# A helical minibinder against a four-helix bundle protein from Empedobacter

Target, the Empedobacter four-helix bundle protein: MASHKELKVWQESMDLVVCIYETVKIFPKEELYGLTSQMKRSAVSIPSNIAEGAGRQSQAEFIRFLYIALGSVSELETQLEIAFRLGFIGNLIQFQKSINYIKSMLSKLIKSLRID

Starting binder, 94 residues: DDDDDDDDDDEELEEELEEALDEAEKANNKILKKVEKGGGEDIEELEEELVEIGKKFNKARKLYQKLEDKNPELAKRFEEVKKAMQKLHKIVKQ

The target's site combines helix surface with loops. Ile26, Pro28, Phe84, Phe88 and Ile93 offer nonpolar side chains, the loop from Gly87 to Asn91 exposes backbone, and Lys97 supplies a positive charge.

The starting binder meets this site with two helices. Along helix 2, Glu47, Leu50 and Val51 lie against target Ile93, while Phe57, Asn58, Arg61, Lys62 and Gln65 face the loops and target Ile26. Helix 3 presents Lys82, Met85, Gln86 and His89 to the target stretch from Phe84 to Ile93.

All structures and outcomes here come from a structural model, so they are plausible predictions that no experiment has checked. Each round applies one or more swaps to the baseline, the best binder so far.

## 1. Gly54Asn + Lys82Tyr + Gln86Ile

With Gly54Asn + Lys82Tyr + Gln86Ile, the binder is predicted to bind far more weakly. In the baseline, Gly54 grazes target Gly90 and Asn91, Lys82 rests on target Gly87, and Gln86 hydrogen-bonds to the backbone of target Phe84. The variant cannot be placed reliably. An isoleucine side chain cannot make that bond, but any of the swaps could be responsible, and none is kept.

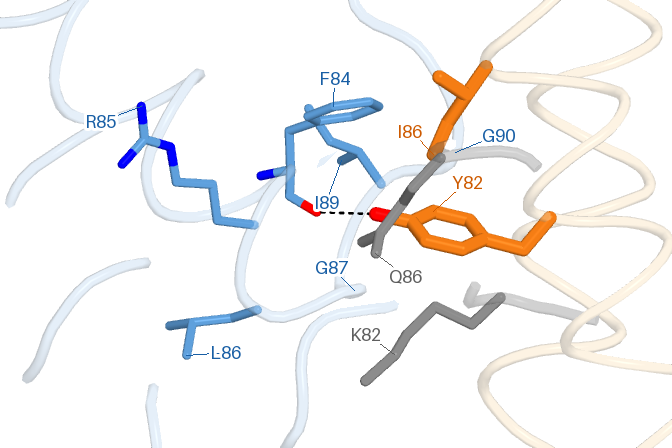
Gln86Ile and Lys82Tyr, with old side chains in gray and new ones in orange, beside target residues in blue, including Phe84, Arg85 and Gly87. These views use one predicted model apiece and draw its polar contacts as dashes; the text goes by what most predictions agree on, which may be fewer bonds.

## 2. Asn58Asp

Asn58Asp increases predicted affinity and enters the baseline. Both residues touch target Ile26 and hydrogen-bond to the backbone of target Gly90, while nearby binder Phe57 loses contact with target Ile89. The swap adds a negative charge with little change of shape, and the contacts do not explain the gain.

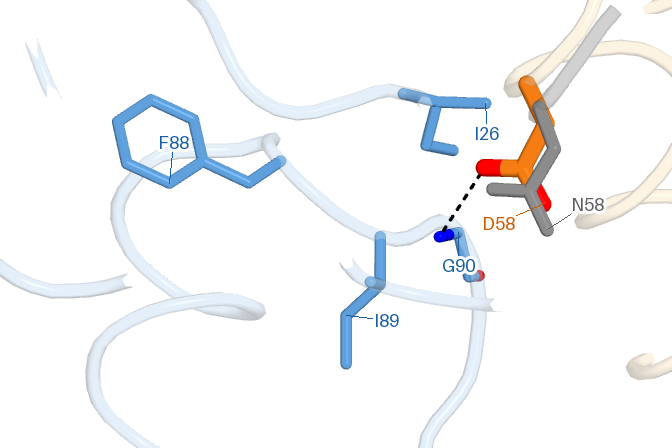
Asn58Asp with target Ile26, Phe88, Ile89 and Gly90.

## 3. Phe57Tyr

Phe57Tyr is predicted to boost binding and is carried forward. The phenylalanine leans only on target Gly87. Tyrosine keeps that contact, adds a hydrogen bond to the same residue's backbone and reaches target Ile89 and Gly90. Its hydroxyl probably anchors the ring against a loop whose glycines leave the backbone accessible. Elsewhere, binder Val51 gains target Gln94, and binder His89 loses target Asn91.

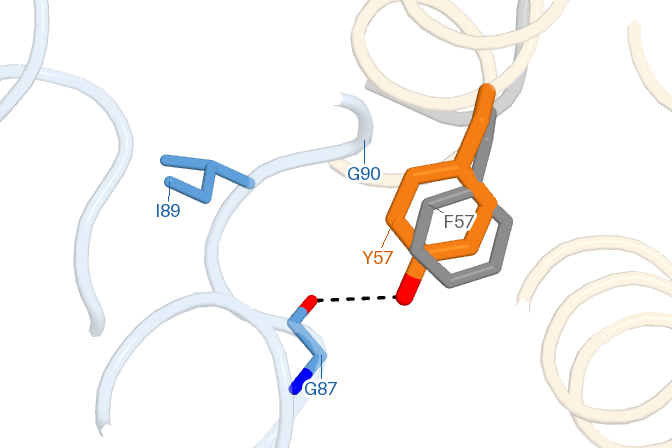
Phe57Tyr with target Gly87, Ile89 and Gly90.

## 4. Val51Ile

Val51Ile leaves predicted affinity about the same, so the baseline stands. Either branched side chain lies against target Ile93 and Gln94, and the extra carbon finds no new partner.

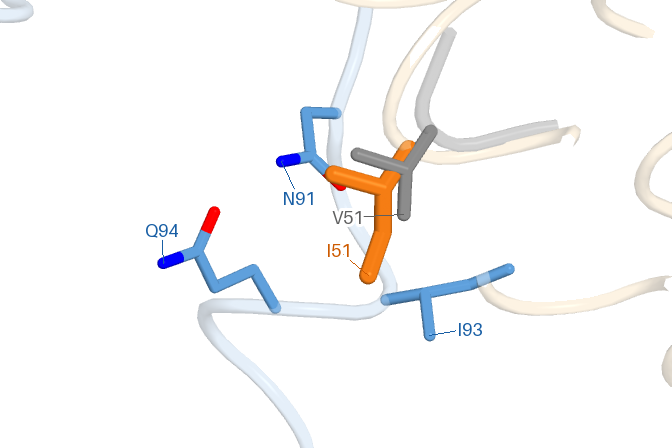
Val51Ile with target Asn91, Ile93 and Gln94.

## 5. Met85Glu

Met85Glu scores far below the baseline and is dropped. From helix 3, methionine contacts target Phe84 and Gly90, whereas glutamate retains only the glycine. The likely cost is twofold: nonpolar contact with the phenylalanine is lost, and a carboxylate sits where it may be poorly hydrated.

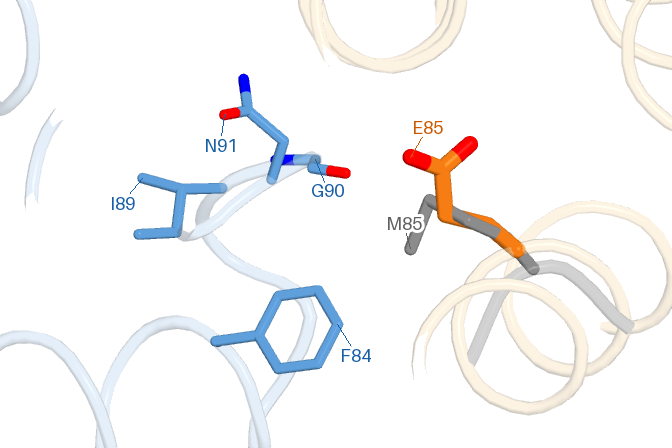
Met85Glu with target Phe84, Ile89, Gly90 and Asn91.

## 6. Asp58Lys + Gln65Met + Gln86Arg

Asp58Lys + Gln65Met + Gln86Arg makes the design much less likely to bind, by the model, and is discarded. In the baseline, Asp58 hydrogen-bonds to the target backbone at Gly90, Gln86 does so at Phe84 and Arg85, and Gln65 skims target Ile26 through Lys29. No dependable complex emerges for the variant. Two backbone-binding residues become long and positive at once, and this round cannot separate the effects.

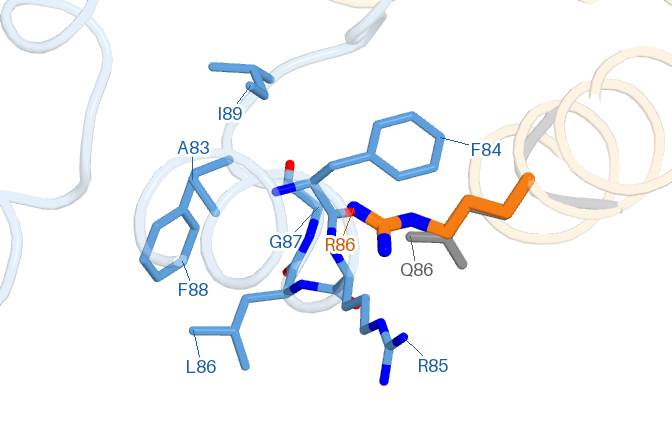
Gln86Arg, with the variant laid onto the earlier design's pose, near target Phe84, Arg85 and Gly87.

## 7. Glu47Phe + Asp58Asn + Gln86Glu

Predicted affinity decreases sharply with Glu47Phe + Asp58Asn + Gln86Glu, and the baseline holds. The swaps put a ring where Glu47 meets target Ile93, undo round 2, and turn the backbone-binding amide of Gln86 into an acid. The model finds no convincing arrangement, so the new contacts and each swap's share are unknown.

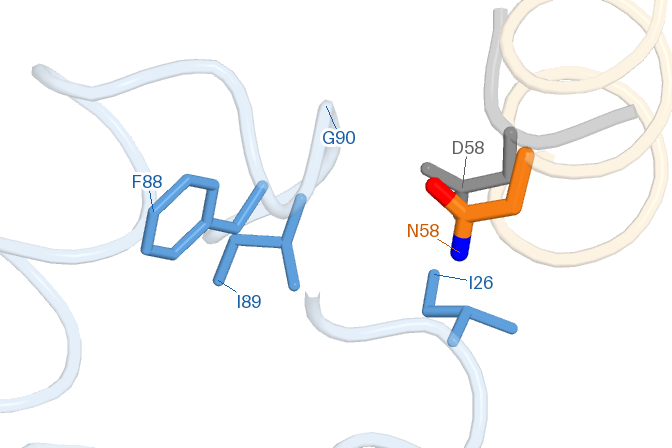
Asp58Asn with target Ile26, Phe88, Ile89 and Gly90.

## 8. Met85Tyr

Met85Tyr is predicted to diminish binding greatly and is not kept. Methionine fits against target Phe84 and Gly90, but with tyrosine the binder has no well-defined position. A rigid, bulky ring may not fit a space that suits a flexible chain.

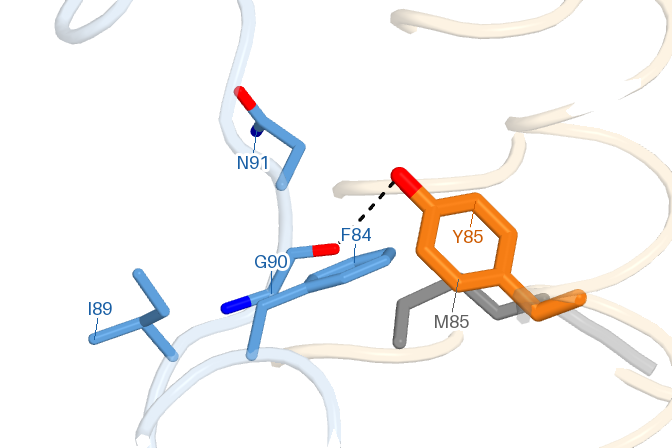
Met85Tyr with target Phe84, Ile89, Gly90 and Asn91.

## 9. His89Asp

His89Asp scores below the baseline, so histidine stays. Its ring, on helix 3, touches target Phe84, Leu92 and Ile93, while aspartate reaches only Phe84. A short, charged side chain seems a poor cover for this nonpolar patch.

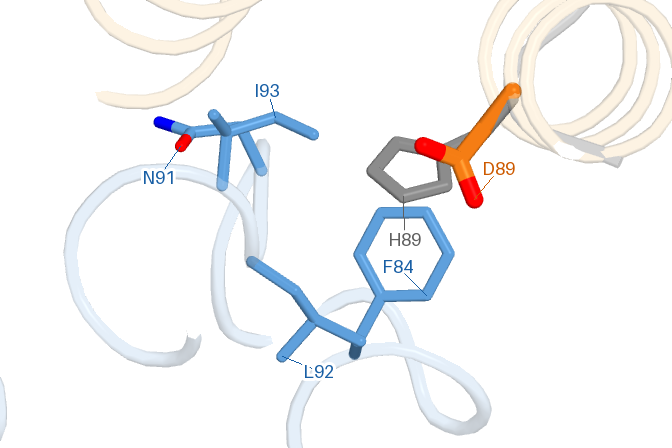
His89Asp with target Phe84, Asn91, Leu92 and Ile93.

## 10. Gln86Trp

The Gln86Trp variant is predicted to bind much more weakly and is set aside. Tryptophan lies against target Phe84 and Arg85 but loses glutamine's hydrogen bonds to their backbone. Added surface apparently does not replace those polar links.

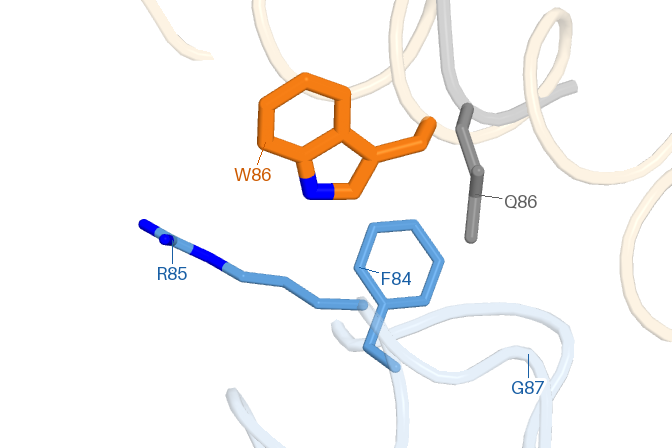
Gln86Trp with target Phe84, Arg85 and Gly87.

## 11. Gln86Arg

Gln86Arg alone decreases predicted affinity and is not adopted. Arginine contacts target Phe84 and Arg85 and keeps the backbone hydrogen bond to Arg85, but loses the one to Phe84. Its ability to donate hydrogen bonds may explain why it costs less than tryptophan.

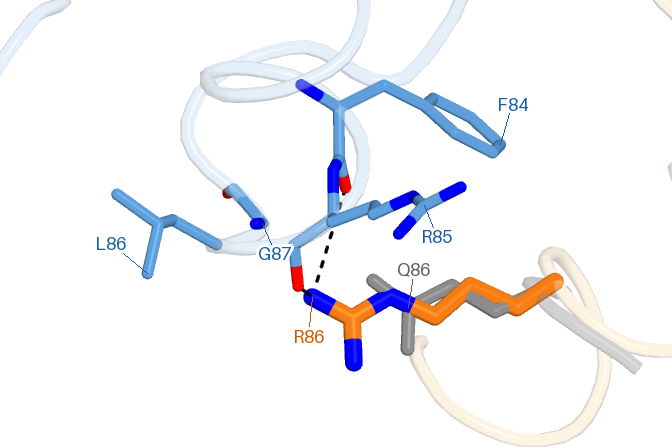
Gln86Arg with target Phe84, Arg85, Leu86 and Gly87.

## 12. Gln65Met

Gln65Met scores about level with the baseline, which is retained. Both side chains only brush the target around Ile26, Phe27 and Pro28, so there is little to lose. This swap is therefore unlikely to be the main cause of the drop in round 6.

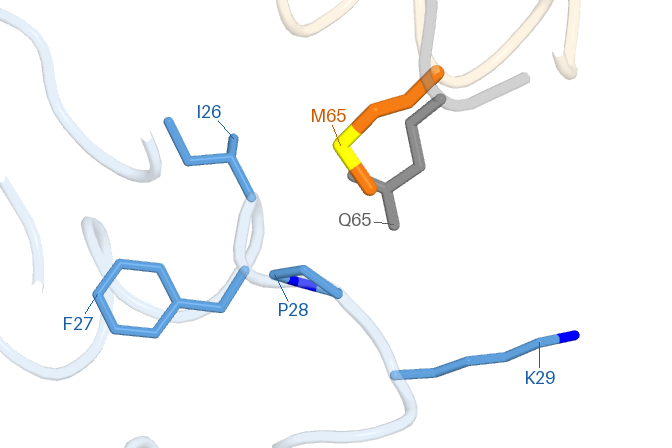
Gln65Met with target Ile26, Phe27, Pro28 and Lys29.

## 13. Gln86Glu

With Gln86Glu, the design is far less likely to bind, by the model, and glutamine remains. Glutamate hardly reaches target Phe84 and Arg85, and the backbone hydrogen bonds vanish. It has glutamine's shape but cannot donate to a carbonyl oxygen, which probably explains this loss and could suffice for that of round 7.

Contacts on helix 2 shift too. Binder Arg61 loses target Phe88 and its hydrogen bond to target Ile26, although it and binder Gln65 now rest against Ile26. Binder Val51 loses target Gln94.

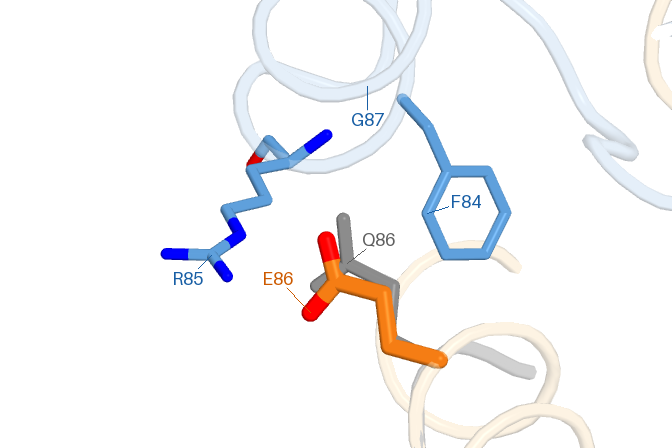
Gln86Glu with target Phe84, Arg85 and Gly87.

## 14. Val51Met

Val51Met makes no clear difference to predicted affinity and is not carried forward. Methionine keeps valine's contacts with target Ile93 and Gln94 and adds Asn91. The position appears to tolerate different nonpolar side chains without rewarding extra reach.

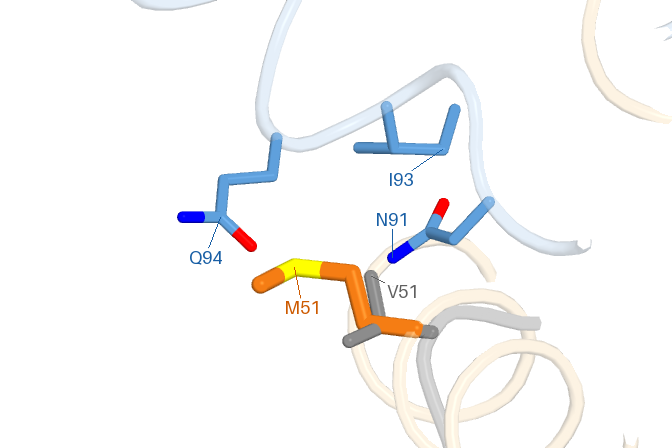
Val51Met with target Asn91, Ile93 and Gln94.

## 15. Glu47Phe + Tyr57Glu + Arg61Pro

Glu47Phe + Tyr57Glu + Arg61Pro scores far below the baseline and is rejected. Beforehand, Glu47 meets target Ile93, Tyr57 covers the target's Gly87 loop, and Arg61 touches target Pro28 and Phe88 while bonding to the Ile26 backbone. Afterwards, the binder's placement is uncertain. Losing the tyrosine ring and putting proline within helix 2 are both plausible causes, though neither is isolated.

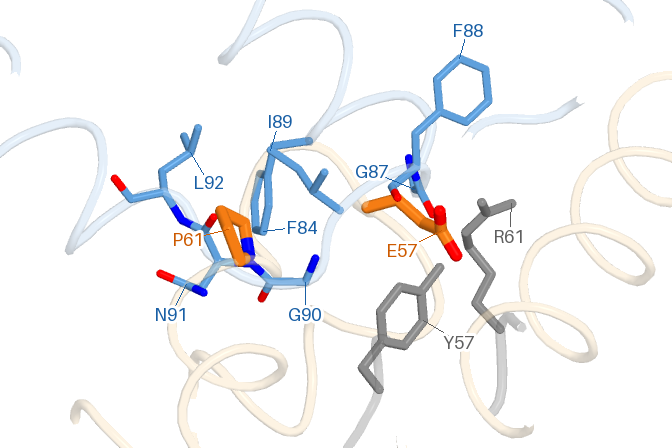
Arg61Pro and Tyr57Glu, with the variant laid onto the earlier design's pose, near target Gly87, Phe88, Ile89 and Gly90.

## 16. His89Thr

His89Thr is predicted to diminish binding, and the baseline is unchanged. Threonine keeps target Phe84 and Ile93 but misses Leu92, and binder Val51 loses target Ile93. Since neutral threonine and charged aspartate both fall short, the size or shape of histidine's ring probably matters.

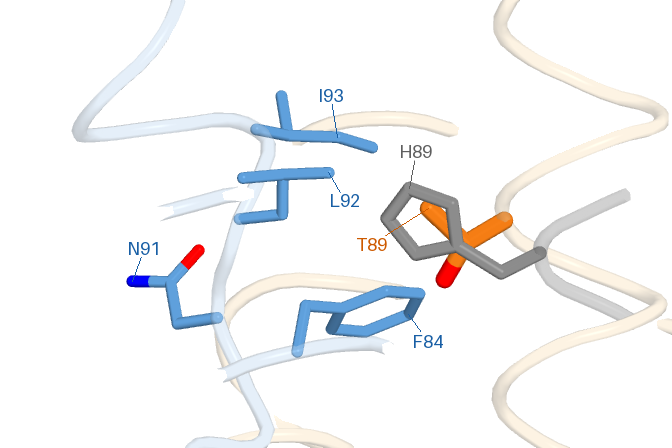
His89Thr with target Phe84, Asn91, Leu92 and Ile93.

## 17. Met85Ser

Predicted affinity decreases with Met85Ser, so methionine is retained. Serine gives up target Phe84 and Gly90 and makes no lasting contact in their place. The penalty is milder than for glutamate or tyrosine, suggesting that a gap here costs less than a charge or excess bulk.

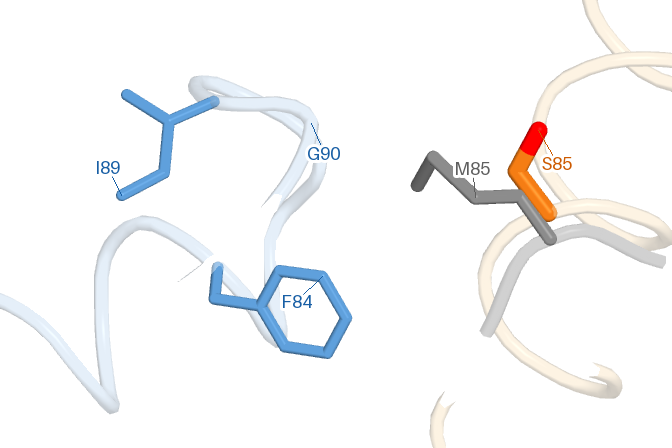
Met85Ser with target Phe84, Ile89 and Gly90.

## 18. Val51Ile + Arg61Val + Gln65Asn

With Val51Ile + Arg61Val + Gln65Asn, the binder is predicted to bind far more tightly and becomes the baseline. Ile51 adds target Asn91 to its contacts with Ile93 and Gln94. Val61 sits against target Ile26 and Phe88, giving up arginine's contact with Pro28 and its hydrogen bond to the Ile26 backbone. Asn65 takes over both of those interactions, where glutamine made only glancing contact. Binder His89 loses target Leu92.

One reading is a division of labor, with valine covering nonpolar surface and asparagine binding backbone. Val51Ile alone is neutral in round 4, which points toward the other two swaps, but the gain can be assigned only to the combination.

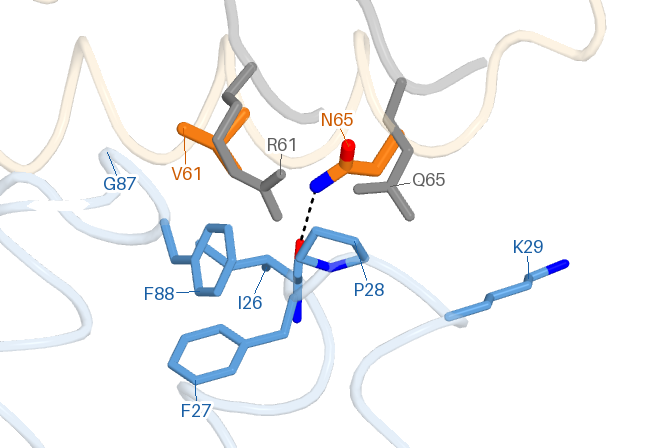
Arg61Val and Gln65Asn with target residues including Ile26, Pro28 and Phe88.

## 19. Glu47Met + Val61Met + Lys93Met

Glu47Met + Val61Met + Lys93Met greatly decreases predicted affinity and is not kept. Binder positions 47 and 93 still touch target Ile93, but the salt bridge from Glu47 to target Lys97 is gone. Met61 keeps target Ile26 and Phe88 and adds Pro28, which binder Asn65 loses. The missing charge pair or crowding near Asn65 could contribute, but the swaps are not tested separately.

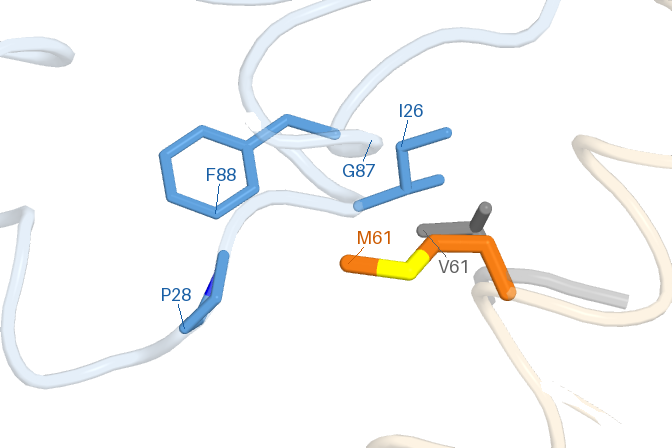
Val61Met with target Ile26, Pro28, Gly87 and Phe88.

## The resulting design

The best design comes from round 18. It carries Val51Ile + Phe57Tyr + Asn58Asp + Arg61Val + Gln65Asn, has a confidently modelled interface, and is predicted to bind far more tightly than the start.

Final binder: DDDDDDDDDDEELEEELEEALDEAEKANNKILKKVEKGGGEDIEELEEELIEIGKKYDKAVKLYNKLEDKNPELAKRFEEVKKAMQKLHKIVKQ

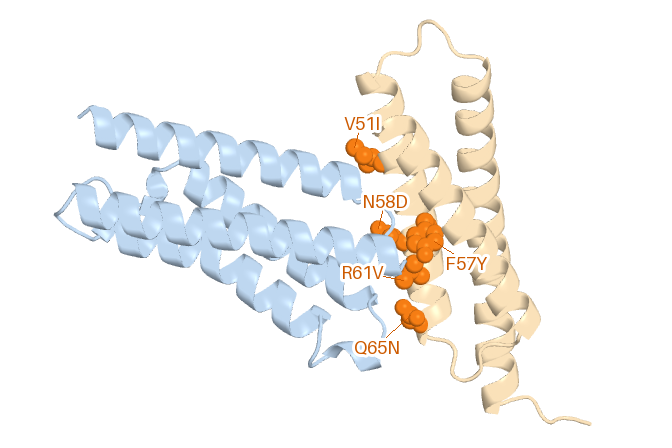
The whole final complex, with the target in pale blue, the binder in pale orange and the side chains that differ from the start as orange spheres.

## What this target wants from a binder

The predictions favor hydrogen bonds to the target's exposed backbone, surrounded by well-fitted nonpolar contacts. On binder helix 3, that means a neutral donor, Gln86, at the backbone of target Phe84; a flexible nonpolar chain, Met85, against target Phe84 and Gly90; and a ring, His89, over target Phe84 and Ile93. Every replacement tried at these positions lowers predicted affinity.

On helix 2, the model prefers Tyr57, with its ring and hydroxyl at target Gly87, and Asp58 at target Gly90. It also favors compact Val61 and the short amide of Asn65 around target Ile26, as introduced together with Ile51. Binder position 51 accepts valine, isoleucine or methionine beside target Ile93. Binder Glu47 pairs with target Lys97, though its individual value is untested.

The predictions argue against acids at binder positions 85, 86 and 89, large aromatic rings at 85 or 86, and small side chains at 85 or 89.